# Substitutions in a minibinder against a Fur family regulator

The target is a Fur family transcriptional regulator from Eubacteriales, a member of a group of bacterial proteins known for metal-responsive gene control.

Target sequence: MTRQKALILEIMRQQRPQHLTADEIFCHARQQMPHIARGTVYRNLKLMERDGEVAHLEMAGGPDRYDCNPIPHGHLLCDGCGELTDLPVVGLIREVEAAIGTEVRGYTLTIHYLCPHCRAKNAQ

The site comprises an exposed target β-strand, a neighbouring helix and the segments that flank them. The binder is a 64-residue miniprotein.

Starting design: QSRARITLILDLPDGRAEVVVTAASDDITDRDFTAERPDDKPLSMRFIAQDDGTLKIEATPIEQ

In silico complex, binder last:
Amino acid sequence: MTRQKALILEIMRQQRPQHLTADEIFCHARQQMPHIARGTVYRNLKLMERDGEVAHLEMAGGPDRYDCNPIPHGHLLCDGCGELTDLPVVGLIREVEAAIGTEVRGYTLTIHYLCPHCRAKNAQ
Amino acid sequence: QSRARITLILDLPDGRAEVVVTAASDDITDRDFTAERPDDKPLSMRFIAQDDGTLKIEATPIEQ
Repeated sequence: MTRQKALILEIMRQQRPQHLTADEIFCHARQQMPHIARGTVYRNLKLMERDGEVAHLEMAGGPDRYDCNPIPHGHLLCDGCGELTDLPVVGLIREVEAAIGTEVRGYTLTIHYLCPHCRAKNAQ
Repeated sequence: QSRARITLILDLPDGRAEVVVTAASDDITDRDFTAERPDDKPLSMRFIAQDDGTLKIEATPIEQ
């Protein structure tokens, strides 16, 4: 494990439960490695995604985020503040494979809601 | 206003497929949802909250 890769994973774990963007990871990494290049962080995230060490979360309406949790799971997304929270999921791949008759290699599951904090603000 | 919306994308052998999920009621807990696939094989999906905080999924093909 390279020094840069180890730092990126440590940042992601320390910032849990947040799901950071690549740019946020870079900002944290620069605090510990002031000369780290932005491209180095982006390339490491791409390699870690390829190797199954992080998940790349595609986001509508904002920058993509990254998840170091290796267990398949869904996410809760607050439409008010954008906070993304892990949601443990069981049975999705098995049930969908049985229902549609084809292999499911993976999934992205996002449930949109309004978190209690944003509900209290009631901006809608 | 507080009605949940669900985005589900499947990674299939021939590409990614978005499943459009429409809530059958105003509450996402152990409620039935109808999900549609782009390939004309609709699913009935249930999203069942468990006591331990996990979400259990059940899926059944809808007869046409």

In the starting complex, binder strand 1 pairs through its backbone with the target strand from R105 to H112. Binder strand 5 runs along target L87 to V90 and continues beside the helix that spans L92 to I100. All structures and changes in binding described here are computed, and none has been measured experimentally.

## Strands 4 and 5 and the N-terminus

The first mutant combines S2Q and K56W. Binder S2 has no stable contact with the target, while K56 in strand 5 rests on target V90. Predicted binding is essentially unchanged, and the starting design is retained. Q2 only grazes target R119, W56 rests on V90 as the lysine did, and a salt bridge between binder R16 and target E58 disappears. The larger ring seems to find no additional surface to cover.

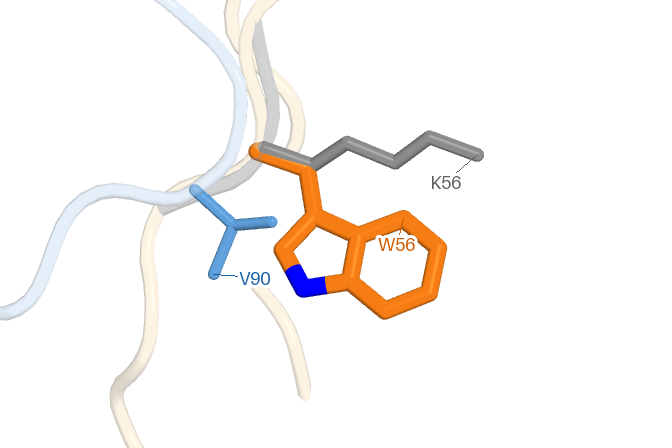
K56W beside target V90, with the old side chain in gray, the new one in orange and target residues in blue. Dashes in these pictures mark polar contacts in a single prediction; some don't hold up in repeat predictions, and the text doesn't count them.

F47Y and L55M alter binder strands 4 and 5. F47 lies against target L109, and L55 contacts target L87 while its backbone hydrogen-bonds to P88 and V90. This mutant underperforms the starting design in silico and is dropped. Y47 shifts from L109 to I111, M55 preserves the leucine's contacts, and binder I6 and I28 gain contacts with target I111 and Y113, respectively. A hydroxyl may be unwelcome among these nonpolar residues, or methionine may fit less snugly, but the two effects cannot be separated.

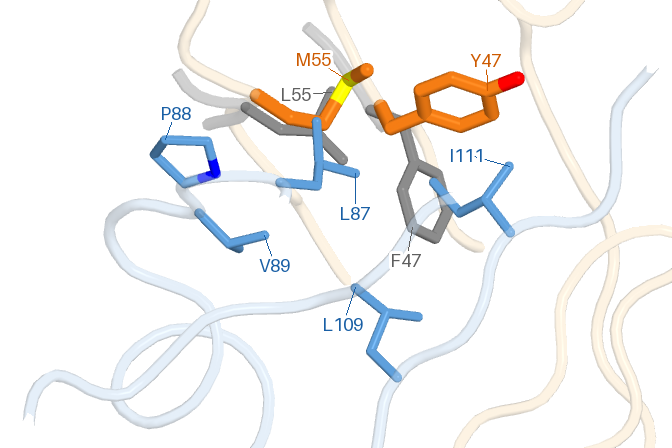
L55M and F47Y with target L87, P88, V89, L109 and I111.

## Strand 1 and its neighbouring loops

R5T and L12F sit at opposite ends of binder strand 1. R5 forms a salt bridge with target D79 and engages H112 through both backbone and side chain, whereas L12 touches target V104. Predicted binding is improved, making this the best design so far. F12 reaches target I100 as well as V104, and binder I6 now meets I111. T5 keeps only the backbone bond to H112, while binder T7 loses its hydrogen bond to H112 and D11 its packing against R105. The aromatic ring plausibly fills the nonpolar space at the end of the helix more completely, although its contribution is not isolated.

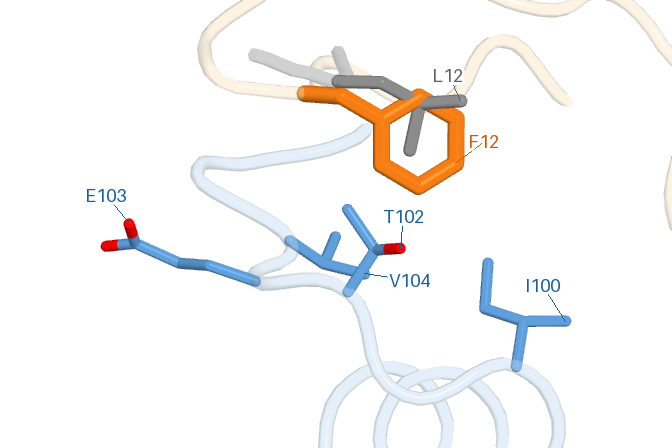
L12F among target I100, T102, E103 and V104.

The single substitution I9N affects a binder residue whose backbone pairs with target T108. It is expected to leave affinity about the same and is not kept. N9 maintains the pairing and adds a side-chain hydrogen bond to T108. An exposed hydrogen bond competes with water, which may be why this one brings no evident benefit.

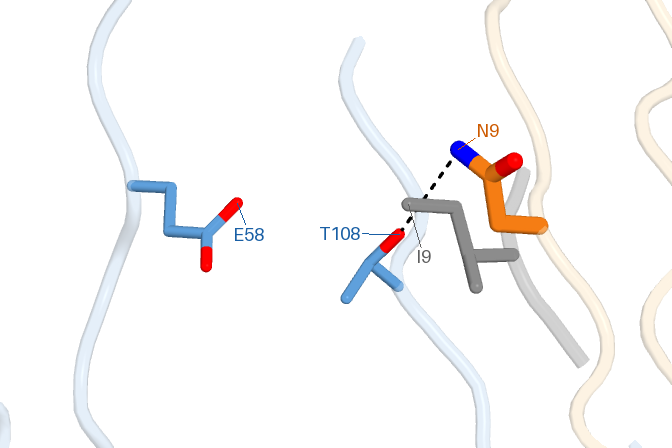
I9N with target T108 and E58.

F12I is paired with D26E. Binder F12 sits against target I100 and V104, and loop residue D26 makes no consistent contact. Predicted binding is sharply reduced, so both substitutions are discarded. The model cannot place this mutant reliably, leaving no new contacts to interpret. A short, β-branched isoleucine may fail to fill a space that accommodates leucine or phenylalanine, but a role for D26E is not excluded.

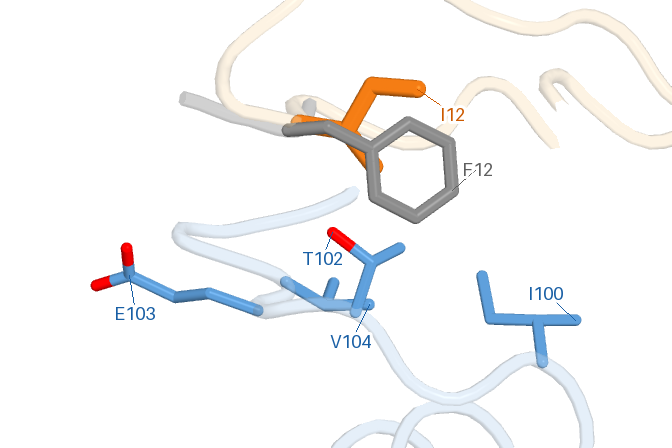
F12I with target I100, T102, E103 and V104.

T7I and I9T exchange side-chain types in the middle of strand 1, where the binder backbone pairs with target T110 at position 7 and with T108 at position 9. The mutant outperforms the best design so far in silico and replaces it. Both pairings persist, I7 now leans on target H112, and T9 hydrogen-bonds to the backbone and side chain of T108. Each new residue is β-branched, as suits a strand, and appears well matched to its neighbour across the interface. Since asparagine also bonds to T108 without a predicted gain, a hydrogen bond there is probably not the whole explanation.

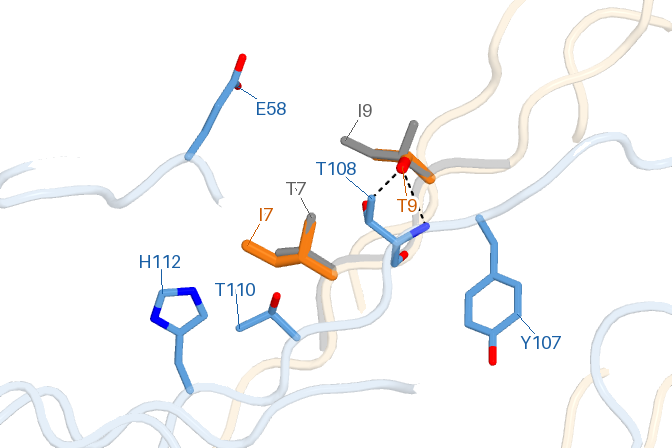
T7I and I9T with target Y107, T108, T110, H112 and E58.

## The nonpolar surface between the paired strands

One mutant carries T5V, L8R and L55E together. Binder T5 pairs with target H112, and L8 nestles against L92, Y107 and L109. L55 covers target L87 and makes backbone bonds to P88 and V90. The combination is expected to reduce affinity greatly and is rejected. No dependable binding mode emerges. The likeliest cause is the introduction of charges at positions 8 and 55, since shedding water from a charged group is costly on a hydrophobic surface, though no single substitution can be blamed.

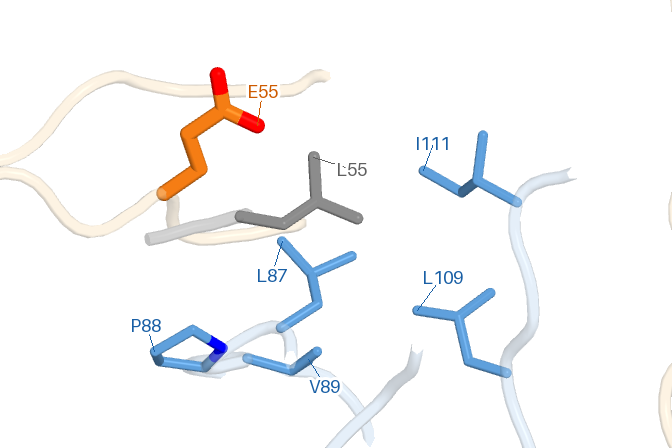
L55E, laid onto the earlier design's pose, with target L87, P88, V89, L109 and I111.

T54F and L55W put aromatic rings at the start of binder strand 5. T54 touches target P88, V89 and V90, next to the contact between L55 and target L87. Predicted binding is reduced, and neither substitution is carried forward. F54 retains P88 and V90, W55 covers L87 and P88, and binder L10 and F47 pick up target V96 and L109, respectively. However, binder I57 loses its backbone hydrogen bond to V90, suggesting that the added bulk disturbs the strand pairing.

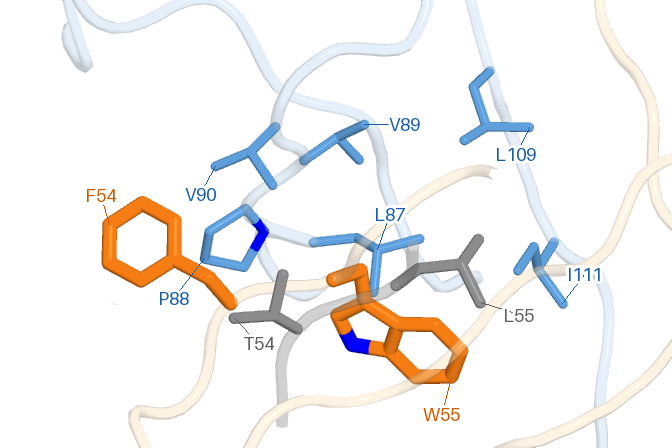
L55W and T54F with target L87, P88, V89, V90, L109 and I111.

## The edges of strands 1 and 5

K56R exchanges one positive side chain for another where the binder rests on target V90. The mutant performs about as well in silico as the best design so far, which stays in place. R56 makes the same contact. Lysine, arginine and tryptophan all offer some nonpolar surface, and that may be all V90 requires.

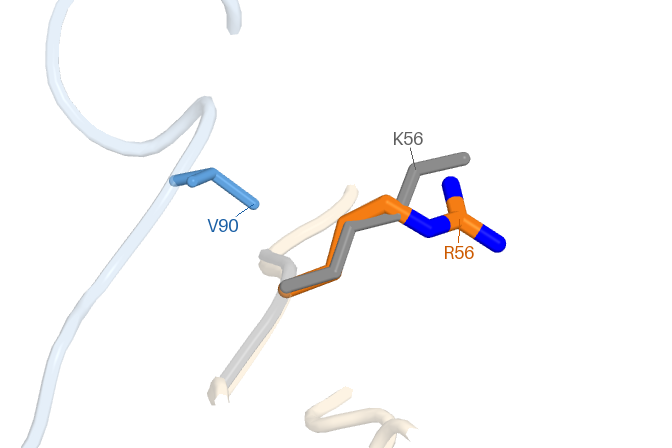
K56R next to target V90.

T5Y and D11L change two residues of binder strand 1. T5 is backbone-bonded to target H112, while D11 is backbone-bonded to R105 and G106 and lies over G106. There is no appreciable change in predicted binding, and the pair is not adopted. Y5 adds packing and a hydrogen bond to H112, and L11 reproduces the aspartate's contacts. Elsewhere, binder L10 meets target V96 and T9 loses a hydrogen bond to T108. Positions 5 and 11 appear to act mainly through their backbones, although opposing effects could be cancelling.

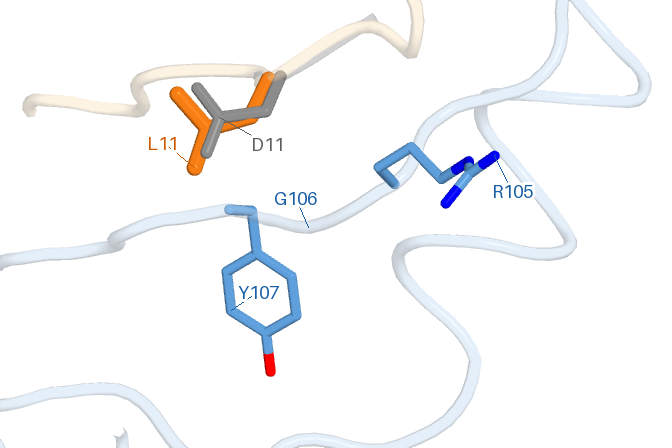
D11L with target R105, G106 and Y107.

T5R restores the original arginine at the backbone pairing with target H112, and L55D accompanies it, replacing the leucine that covers target L87. This mutant underperforms by a wide margin in silico and is set aside. Both positions keep their backbone bonds, but D55 no longer contacts L87 and R5 does not regain its salt bridge. Binder R37 also leaves target I100, and new contacts from binder L10, D26 and I28 evidently do not compensate. The aspartate is the main suspect, because arginine is tolerated in the starting design and every mutant that replaces L55 fares worse.

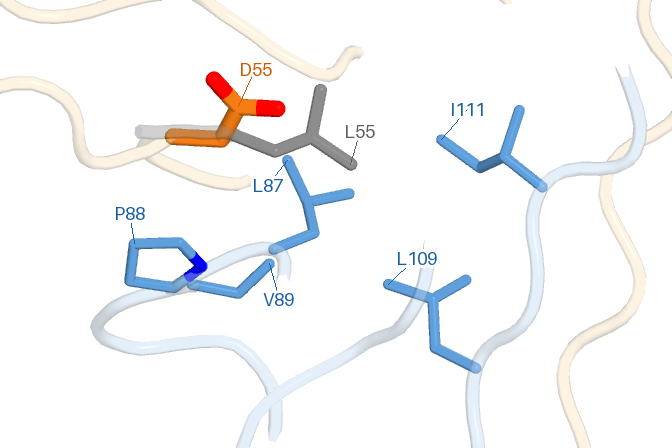
L55D with target L87, P88, V89, L109 and I111.

## Residues facing the target helix

E58I replaces a glutamate in binder strand 5 that only brushes target E95. This substitution is expected to reduce affinity and is not retained. I58 is equally peripheral, and the only new contact is between binder L10 and target V96. The contacts do not explain the result; removing a like charge near E95 might have been thought helpful.

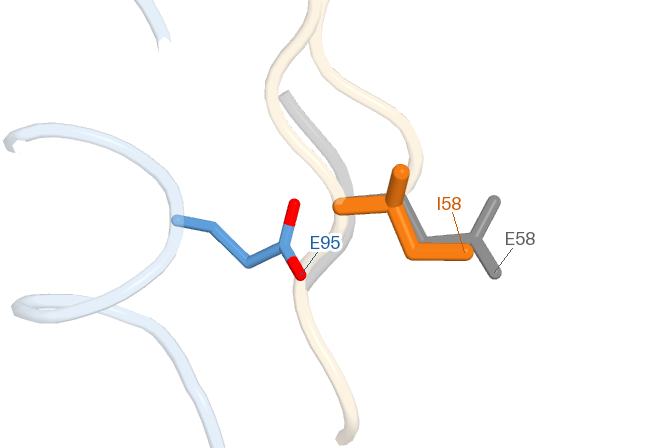
E58I near target E95.

L10Q is combined with L43Y. Binder L10 lightly borders target L92, V96, V104, G106 and Y107, and L43 in strand 4 presses on target I100. Predicted binding falls steeply, and the best design so far stands. The mutant has no well-defined position on the target. Both substitutions bring polar groups into a largely hydrophobic region, and tyrosine adds bulk, so either could disrupt the interface or the binder's own packing.

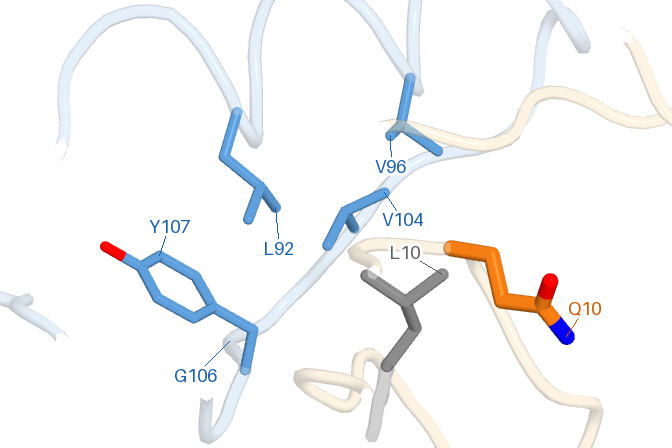
L10Q, laid onto the earlier design's pose, with target L92, V96, V104, G106 and Y107.

## Binder loops and strand 5

S25Q lengthens a binder loop residue that has no persistent target contact. The substitution is expected to enhance affinity and becomes part of the best design so far. Q25 lies against target Y113 and hydrogen-bonds to the backbone of L114, while neighbouring binder D26 forms a salt bridge with target R119. The gain can be assigned to this one substitution. Glutamine probably supplies the reach that serine lacks, together with an amide able to bond to exposed backbone.

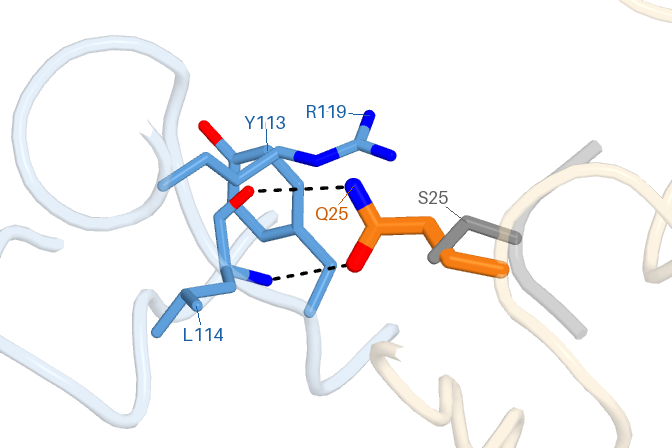
S25Q with target Y113, L114 and R119.

Q25M and R37K alter two binder loops. Q25 engages target Y113 and the L114 backbone, and R37 lies on target I100. Predicted binding is reduced, so the glutamine and arginine remain. M25 still touches Y113 but loses the hydrogen bond, the D26 salt bridge disappears, and K37 scarcely reaches I100. Binder L10 again meets target V96. The pattern suggests that length alone is insufficient at position 25, although poorer coverage of I100 may also contribute.

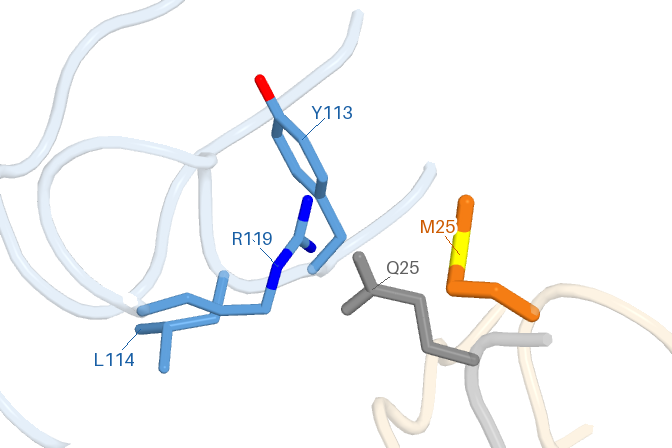
Q25M with target Y113, L114 and R119.

S2P, R37F and I57V are introduced together. Binder S2 skims target L114 and R119, R37 contacts I100, and I57 touches V89 and L92 while pairing with the V90 backbone. The mutant outperforms the best design so far in silico, and all three substitutions are kept. P2 settles against L114 and R119, F37 covers I100, and V57 keeps L92 and the backbone bond but releases V89. Binder D40 and L43 gain target I100 and A99, respectively, while A59 loses V96. A stiffer N-terminus and closer packing around the helix end are plausible causes, but the individual contributions are unresolved.

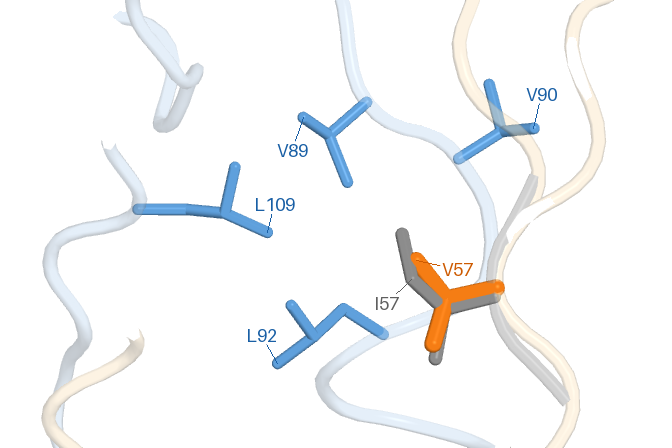
I57V with target V89, V90, L92 and L109.

## The resulting complex

The best design overall carries S2P, R5T, T7I, I9T, L12F, S25Q, R37F and I57V. It far outperforms the starting design in silico, and its interface is modelled with confidence.

Final design: QPRATIILTLDFPDGRAEVVVTAAQDDITDRDFTAEFPDDKPLSMRFIAQDDGTLKVEATPIEQ

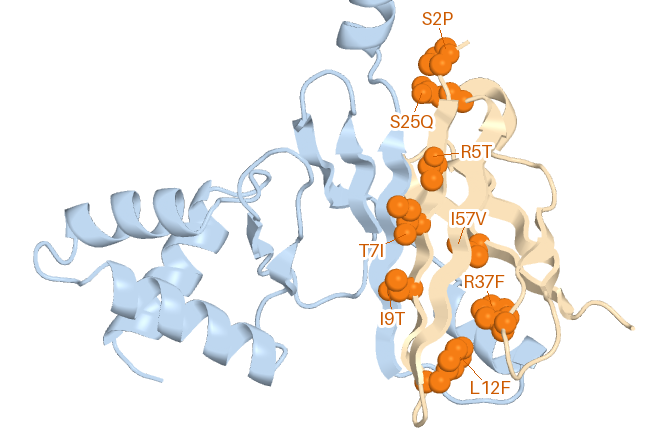
The whole final complex, with the target in pale blue, the binder in pale orange and side chains that differ from the start as orange spheres.

## What the target asks of a binder

The predictions favor backbone pairing along two target edges: binder positions 5, 7, 9 and 11 against R105 to H112, and positions 55 and 57 against P88 and V90. Between these edges they favor well-fitted hydrophobic side chains, with leucine at 8 against target L92, Y107 and L109, and leucine at 55 against L87 and L109. The best design surrounds target I100 with F12, F37 and L43, and keeps L10 nearby.

At the margins, the predictions favor isoleucine at binder position 7 beside target H112, threonine at 9 beside T108, and proline at 2 against L114 and R119, though each arrives with other substitutions. The clearest single gain is glutamine at 25, which reaches target Y113 and L114 and is accompanied by the salt bridge from D26 to R119. Positions 11 and 56 appear tolerant, as does position 5 to some degree.

The changes to avoid are charges at binder positions 8 and 55, polar groups at 10, 43 and 47, isoleucine at 12, and aromatic bulk at 54 and 55, with the caveat that all are seen only in combinations. Isoleucine in place of binder E58 is disfavored on its own. Added contacts do not by themselves improve predicted binding, which appears to depend more on intact strand pairing and a closely fitted nonpolar centre.